# Designing a Minibinder Against a Redoxin Domain

The target is a redoxin domain-containing protein, shown here perhaps as only one of its domains. The binder is an 81-residue minibinder with three helices. Every structure and every change in binding described below is a computed inference, not a laboratory observation.

Target sequence: MVDVGDDAPDFTAPLADGDVGSFTLSEELGDEPLVLAFYPGAFTGVCTDEMCTFRDNLDAFEDVGATVYGVSVDTPFANNEFRDQNDLDFDLVSDSDKEAVEAFDVVDDDFAGFGYAVAKRSVFVLDADGEVTYKWVTDDPGVEPDYEEVEEAAAEAAD

Starting design: GLFFDFPKPDFKNKEEGQQVFLRQLSYQFDTYAKKDPKDRKAFYYFLESMLFLMEDKVRSGELPKELYDAFLRLKEKFANQ

Computed backbone of the complex, before any changes:
Amino acid sequence: MVDVGDDAPDFTAPLADGDVGSFTLSEELGDEPLVLAFYPGAFTGVCTDEMCTFRDNLDAFEDVGATVYGVSVDTPFANNEFRDQNDLDFDLVSDSDKEAVEAFDVVDDDFAGFGYAVAKRSVFVLDADGEVTYKWVTDDPGVEPDYEEVEEAAAEAAD
Amino acid sequence: GLFFDFPKPDFKNKEEGQQVFLRQLSYQFDTYAKKDPKDRKAFYYFLESMLFLMEDKVRSGELPKELYDAFLRLKEKFANQ
């Protein structure tokens, strides 16, 4: 289990940035706090609301120098379309091999009884050194994070 | 517009929940995806992602191949349109 005060586990996954790139967490550290917003699935109603709220509040994260990534097990093709259809101004990590969700211990192994594993909705804030400074995880995919709380955590991590 | 809500039903077993979900997909297809190219594209990539995620479970026998094939048939309808 990954908790506040732990070093975030490293991982590599495709990046849905409008193209298909690569994301390695350790290569993204060093300068700015990172917000990793895990979500169960592209094109679902709550996930759409969540990602659009992060989009609408992106200026607040940028003001403190924090970078937001959405993370799901969807393919980069699905995540790129999800990103495009919702005008998300931040990139989505496609953890389709489940490396990140397993490492962060946020796997819902039988999502709603539909026979596949997805990410539990969760938010981790990492400081520039990759230490977890904020963690929120829910077992209820219908529950959204406290966005003001995440913004405050990002600001604190930037101090 | 089209979006997928995974219901949180109190099902007696997984098979019942899977059938409810397949009926929801058919409704989403008939109501939105057939009529709007944006929704059709979202539906296609949602199915592609789900099929990819199901592969390990089908291979292990944890998920019925019949359910996977139902999703594949839906995706193939879009590929031909």

In the starting model, the binder's first loop lies along the target's Phe43 to Gly45, where binder Phe4 pairs backbone to backbone and packs on Phe43. Binder Phe6 reaches the target's Thr44, Phe111 and Phe114. Helix 2 carries most of the remaining interface: Lys41 and Tyr45 meet the target helix around Glu81, Ser49 and Leu53 sit near Val73 to Thr75, and Met50, Met54 and Lys57 face the loop from Asp109 to Tyr116.

Each round applies its substitutions together to the template, the best design so far.

Round 1. Ser49Asn and Met50Leu, both on helix 2, go into the starting design, and the pair is expected to be a weaker binder. In the template, Ser49 hydrogen-bonds to the target's Asp74 and to the backbone of Thr75, while Met50 packs on Tyr116. The variant has no reliable modelled placement, so its new contacts can't be read and neither substitution can be singled out. The template stays as it was.

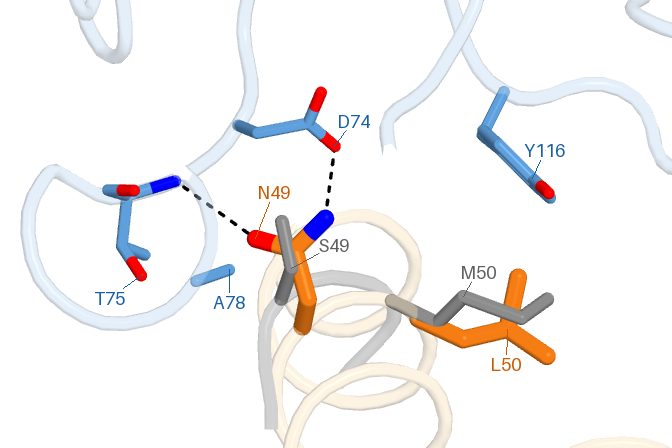
Ser49Asn and Met50Leu, with the old side chains in gray, the new ones in orange and the target's Asp74, Thr75, Ala78 and Tyr116 in blue. Here and below, any dashes link polar atoms that lie close in one sampled model; the description keeps to bonds found in a majority of the models.

Round 2. Leu47Ile and Ser49Arg on helix 2 join Ala70His on helix 3, with a large predicted loss. Leu47 and Ala70 had no steady contact with the target, whereas Ser49 held Asp74 and Thr75. One possible reason is that arginine is much bulkier than the serine it replaces, but the variant's position is too uncertain to check. None of the three is kept.

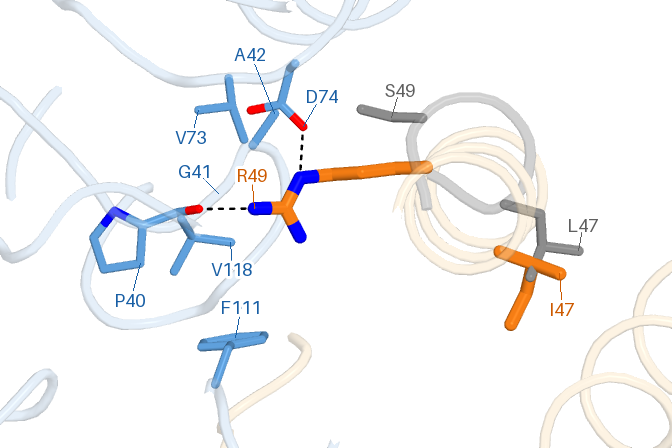
Ser49Arg and Leu47Ile, with the target's Val73, Asp74 and Phe111 among the residues drawn.

Round 3. Ala42Lys and Lys57Arg, both on helix 2, leave predicted binding about unchanged. Lys42 still packs on the target's Phe43 and adds Gln85. Arg57 keeps the salt bridge with Asp109 and adds side-chain hydrogen bonds to the backbones of Asp109 and Gly115. Meanwhile, binder Phe4 loses its backbone pairing with Gly45, and Phe6 loses Thr44. Gains and losses may simply offset each other. Neither substitution is carried forward.

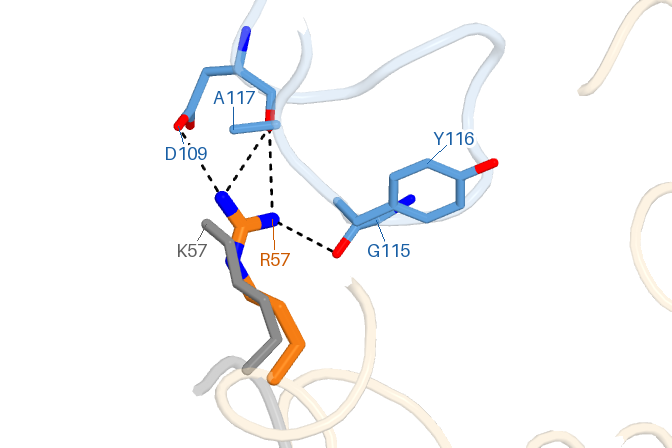
Lys57Arg beside the target's Asp109, Gly115, Tyr116 and Ala117.

Round 4. With Phe4Ile in the first loop and Ser49Ile and Leu53Gln on helix 2, the design is predicted to bind far worse. Phe4 had packed on the target's Phe43, Ser49 had hydrogen-bonded to Asp74, and Leu53 had packed on Val73 and Tyr116. The likely trouble is mismatched polarity: isoleucine's side chain can't hydrogen-bond, and glutamine is polar where leucine made nonpolar contacts. No dependable pose emerges to test this, and the template is unchanged.

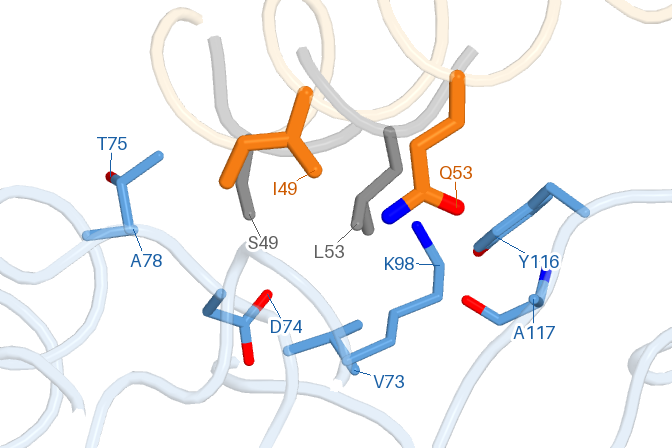
Leu53Gln and Ser49Ile, with the target's Val73, Asp74, Thr75 and Tyr116 among the residues drawn.

Round 5. Thr31Asn on helix 1 is combined with Lys38Arg and Lys41Arg on helix 2, and the result is expected to be a stronger binder. Arg38 keeps its own backbone's hydrogen bond to the target's Gln85 and adds one from its side chain to the backbone of Gln85. Arg41 retains the salt bridge with Glu81, and residue 31 has no steady contact before or after. The added hydrogen bond may contribute, though the round can't isolate it. All three substitutions enter the template.

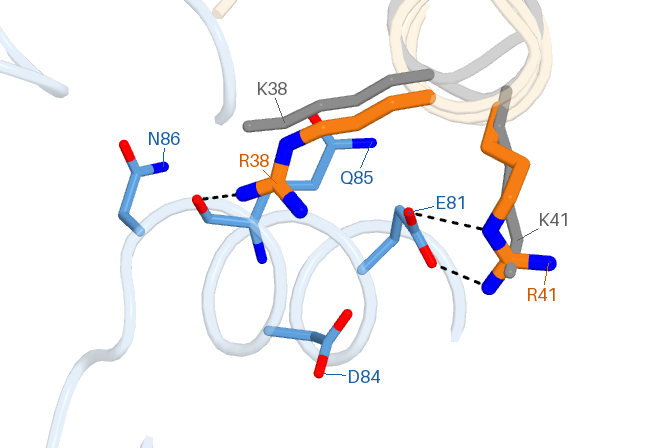
Lys38Arg and Lys41Arg near the target's Glu81, Asp84, Gln85 and Asn86.

Round 6. Arg41Asn and Ala42Leu, neighbors on helix 2, bring a large predicted loss. Arg41 had paired with the target's Glu81, and Ala42 had packed on Phe43. Asparagine is uncharged and so can't replace that salt bridge, which may explain part of the drop. The variant's pose is unreliable, leaving the effect of Leu42 unknown. Both are dropped.

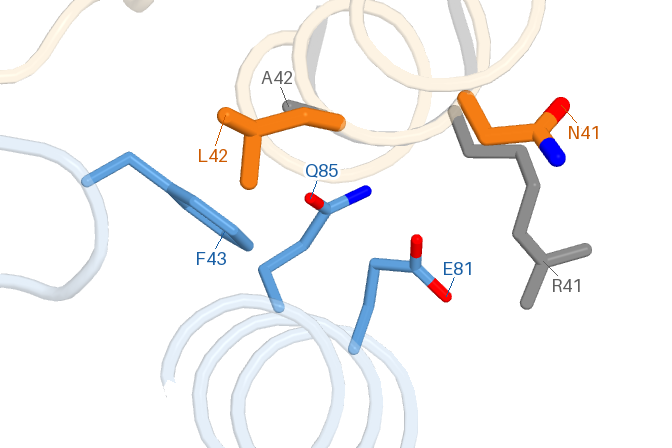
Ala42Leu and Arg41Asn, with the target's Phe43, Glu81 and Gln85.

Round 7. Phe11Pro, in the loop before helix 1, and Lys57Arg, on helix 2, give improved predicted binding. In the current template, Lys57 only packs on the target's Tyr116. Arg57 instead forms a salt bridge with Asp109, hydrogen-bonds through its side chain to the backbones of Asp109 and Gly115, and packs on Gly115. Those polar contacts are a plausible source of the gain, but residue 11, which has no steady contact either way, could also matter. Both substitutions are carried forward.

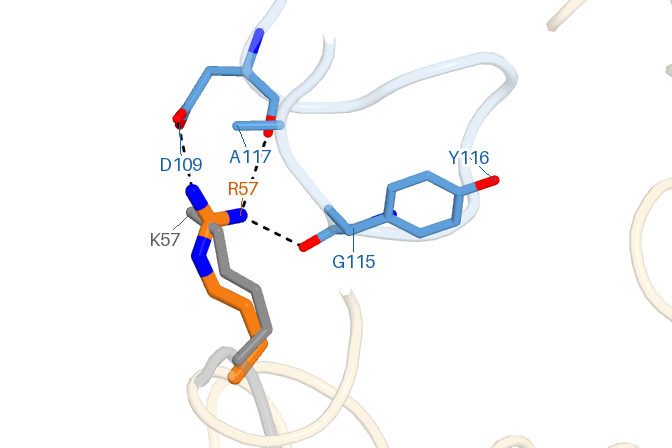
Lys57Arg in the newer template, with the target's Asp109, Gly115, Tyr116 and Ala117.

Round 8. Arg41Gln and Glu48Gln on helix 2, plus Phe71Gly on helix 3, are predicted to bind far worse. Gln41 still packs on the target's Glu81 but loses the salt bridge. Gln48 gives up a hydrogen bond to Thr75 and keeps only marginal contact there, while Gly71 no longer reaches Phe114. Binder Gln18 also loses its contacts with Gly113 and Phe114. The combined loss of charge pairing and aromatic packing probably hurts. The template stands.

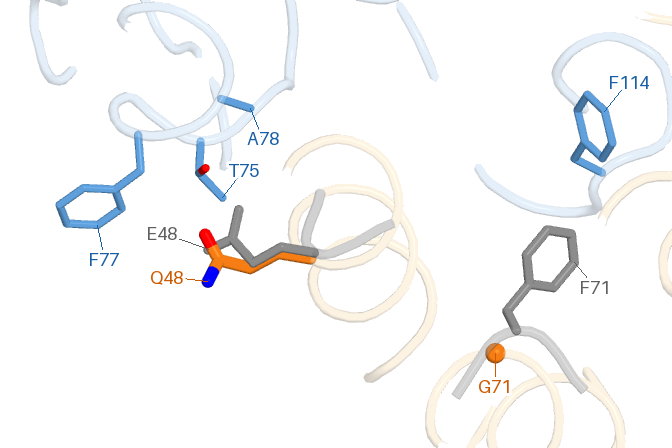
Glu48Gln and Phe71Gly, with the target's Thr75, Phe77, Ala78 and Phe114.

Round 9. Phe6Tyr in the first loop and Met54Phe on helix 2 cause a large predicted loss. Phe6 had packed on the target's Thr44, Phe111, Ala112 and Phe114; Tyr6 keeps only Phe111 and turns to Pro40 and Pro141. Phe54 holds Tyr116 and gains Phe114, yet Arg57 loses its salt bridge with Asp109. Tyrosine's extra hydroxyl may suit these largely nonpolar surroundings poorly. Neither change is kept.

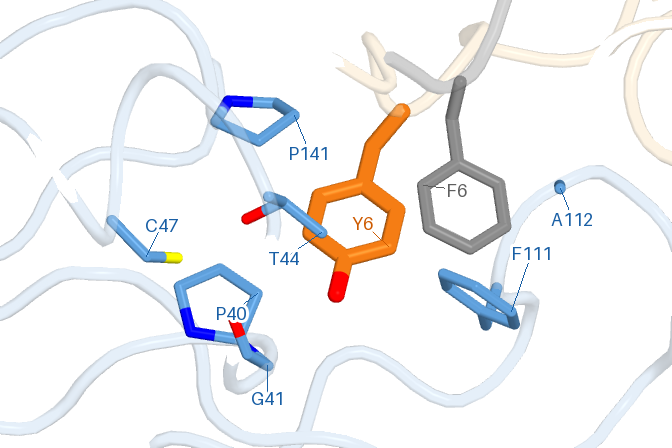
Phe6Tyr, with the target's Pro40, Thr44, Phe111, Ala112 and Pro141 among the residues drawn.

Round 10. Arg38Lys and Arg57Lys reverse two earlier helix 2 substitutions, and predicted binding is reduced. Lys38 keeps its backbone's hydrogen bond to the target's Gln85 but loses the side-chain one. Lys57 only grazes Gly115 and Tyr116, without the Asp109 salt bridge. Since lysine is also positively charged, charge alone seems not to be enough here. Both arginines remain in the template.

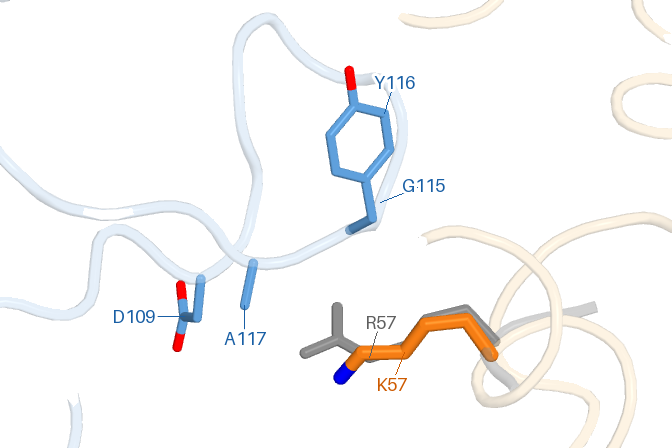
Arg57Lys beside the target's Asp109, Gly115, Tyr116 and Ala117.

Round 11. Phe3Gln and Phe6Trp in the first loop, with Met54Ala on helix 2, are expected to make a much weaker binder. Gln3 loses its packing on the target's Gly45, and Ala54 has little left of Met54's contact with Tyr116. Trp6 holds Phe111, Ala112 and Phe114 but trades Thr44 for Tyr116. The smaller nonpolar surface at positions 3 and 54 may be part of the cause. The template is unchanged.

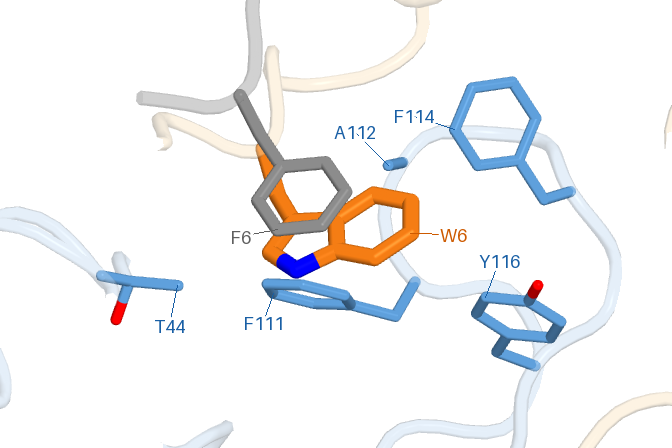
Phe6Trp among the target's Thr44, Phe111, Ala112, Phe114 and Tyr116.

Round 12. Phe6Val in the first loop and Arg41Gln on helix 2 again bring a large predicted loss. Val6 retains the target's Thr44, Phe111 and Ala112 but no longer reaches Phe114. Gln41 packs on Glu81 without a salt bridge, and binder Glu48 and Ser49 lose packing on Thr75 and Asp74. A smaller side chain at 6 and a missing charge at 41 could both contribute. Both are rejected.

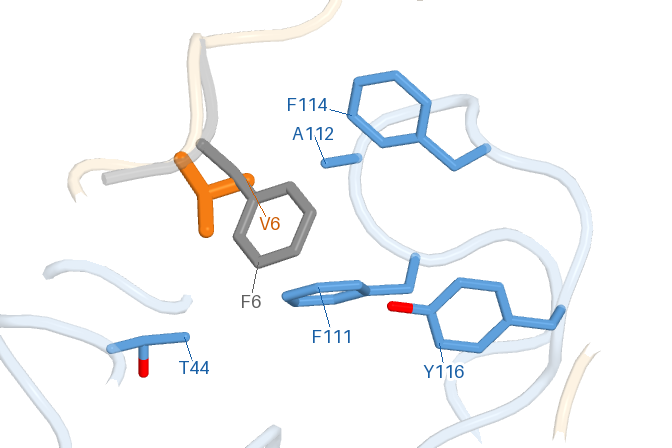
Phe6Val, with the target's Thr44, Phe111, Ala112, Phe114 and Tyr116.

Round 13. Phe4Ala in the first loop, Gln18Glu on helix 1 and Leu63Met in the loop after helix 2 are predicted to bind far worse together. Phe4 had packed on the target's Phe43, Gln18 had hydrogen-bonded to the backbone of Gly113, and Leu63 had touched Phe114 and Gly115 only lightly. Alanine lacks the aromatic ring that met Phe43, a possible factor, but the uncertain pose can't apportion the loss. The template stays.

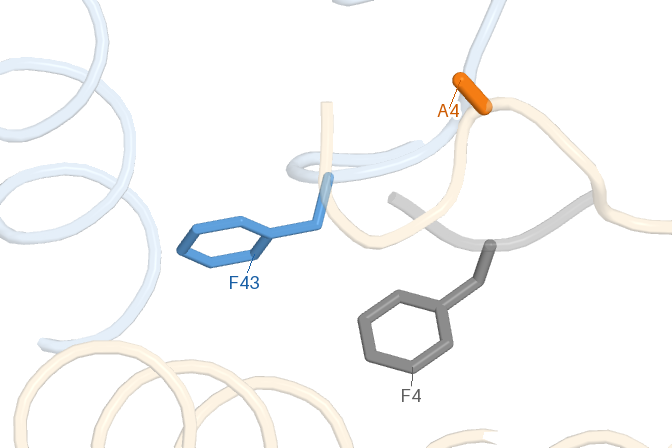
Phe4Ala laid onto the earlier design's pose, with the target's Phe43.

Round 14. Phe4Trp and Phe6Leu, both in the first loop, yield a predicted loss. Trp4 still packs on the target's Phe43, though its backbone pairing moves from Phe43 to Gly45. Leu6 keeps Thr44 and Phe111 but loses Ala112 and Phe114. Leucine's lack of an aromatic ring may matter at position 6. Neither substitution is adopted.

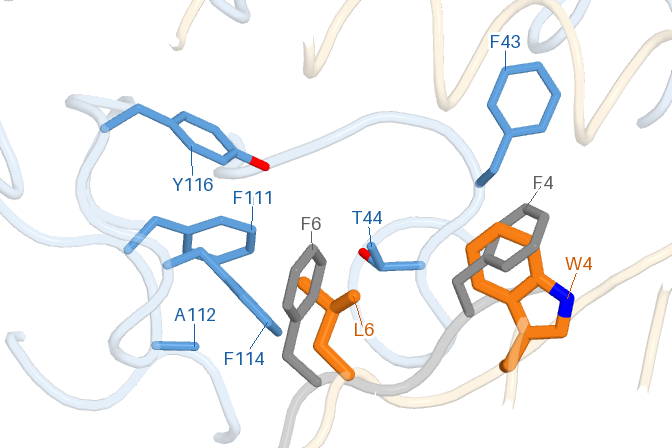
Phe6Leu and Phe4Trp, with the target's Phe43, Thr44, Phe111, Ala112, Phe114 and Tyr116.

Round 15. Phe4Asp in the first loop, with Glu48Arg and Leu53Asp on helix 2, causes a large predicted loss. Phe4 had met the target's Phe43, Glu48 had bonded to Thr75, and Leu53 had packed on Val73 and Tyr116. Placing charged aspartates where nonpolar side chains had packed is a likely problem, although no trustworthy pose shows the new contacts. All three are discarded.

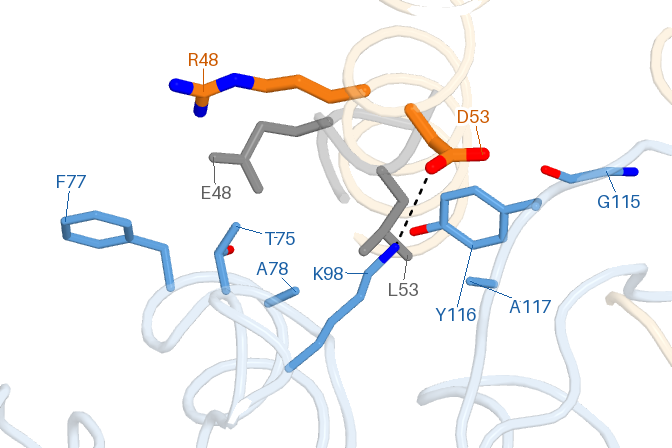
Leu53Asp and Glu48Arg, with the target's Thr75, Phe77, Ala78 and Tyr116 among the residues drawn.

Round 16. Phe3Arg in the first loop and Ser49Asn on helix 2 are predicted to bind better. Arg3 still packs on the target's Gly45, and its side chain adds a hydrogen bond to that residue's backbone and a salt bridge with Asp49. Asn49 keeps Ser49's hydrogen bonds to Asp74 and the Thr75 backbone and adds packing on Ala78. Binder Glu48 does lose Thr75. The new opposite-charge pair is a plausible contributor, but the two effects aren't separated. Both join the template.

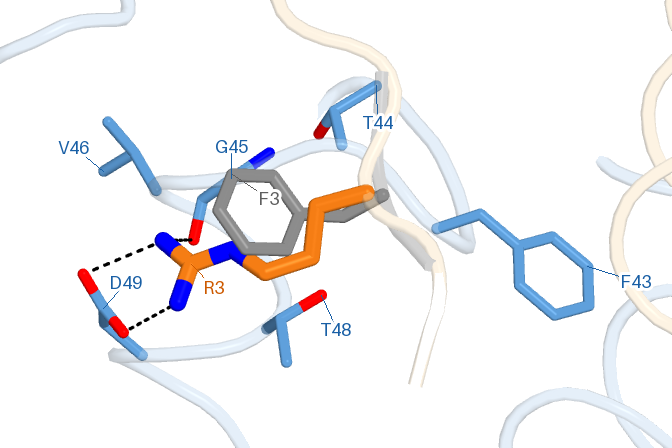
Phe3Arg, with the target's Phe43, Thr44, Gly45, Val46, Thr48 and Asp49.

Round 17. Arg38Lys and Arg57Leu, on helix 2, are expected to make a far weaker binder. Lys38 packs on the target's Gln85 but loses both hydrogen bonds. Leu57 packs on Gly115 and Tyr116, yet, being uncharged, can't form the salt bridge with Asp109, a probable part of the loss. Binder Phe4 also loses its packing on Phe43, and Phe6 loses Phe114. Neither is carried forward.

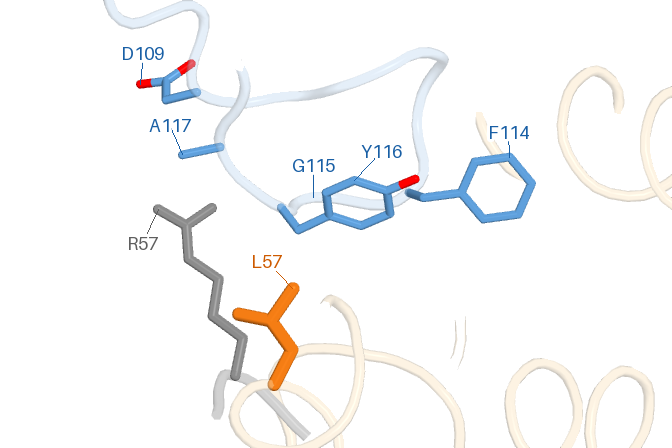
Arg57Leu, with the target's Asp109, Phe114, Gly115, Tyr116 and Ala117.

The best design is therefore the Round 16 template, a large predicted improvement on the start. It carries Phe3Arg, Phe11Pro, Thr31Asn, Lys38Arg, Lys41Arg, Ser49Asn and Lys57Arg.

Final design: GLRFDFPKPDPKNKEEGQQVFLRQLSYQFDNYAKKDPRDRRAFYYFLENMLFLMEDRVRSGELPKELYDAFLRLKEKFANQ

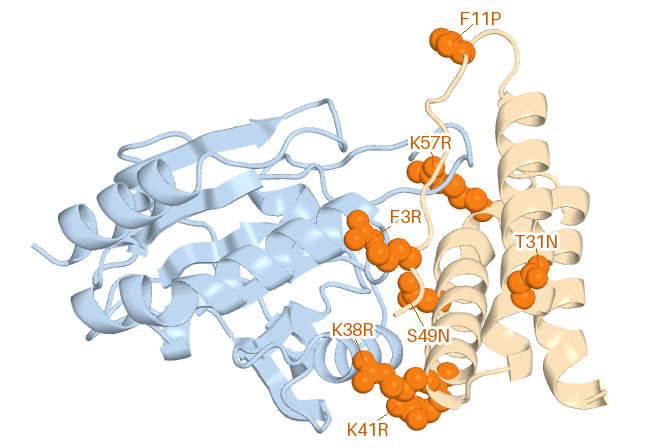
The whole final complex, with the target in pale blue, the binder in pale orange and the side chains that differ from the start as orange spheres.

## What this target wants from a binder

Every round combined substitutions, so these lessons are what the predictions favor, not isolated effects.

In the first loop, they favor phenylalanine at binder positions 4 and 6, facing the target's Phe43 and the group formed by Thr44, Phe111, Ala112 and Phe114. Every replacement tried at either position came in a losing combination, including aromatic ones. At position 3, arginine looks promising beside the target's Asp49.

Along helix 2, the predictions favor arginine at 38, 41 and 57, near Gln85, Glu81 and Asp109. Lysine at 38 and 57 appeared in weaker combinations, and uncharged residues at 41 and 57 in much weaker ones. Arg57 did not help in every setting, since its first trial, alongside Ala42Lys, was neutral.

Position 49 seems to want a small polar side chain that can hydrogen-bond to Asp74 and the Thr75 backbone. Asparagine lost alongside Met50Leu but won alongside Phe3Arg, so its own value remains open. Arginine and isoleucine there appeared only in large losses.

Leu53 and Met54 are best left nonpolar and reasonably large, against Val73 and Tyr116, though phenylalanine at 54 also sat in a losing pair. The main things to avoid are polar or acidic side chains at the nonpolar contacts, and giving up positive charge opposite the target's acidic residues.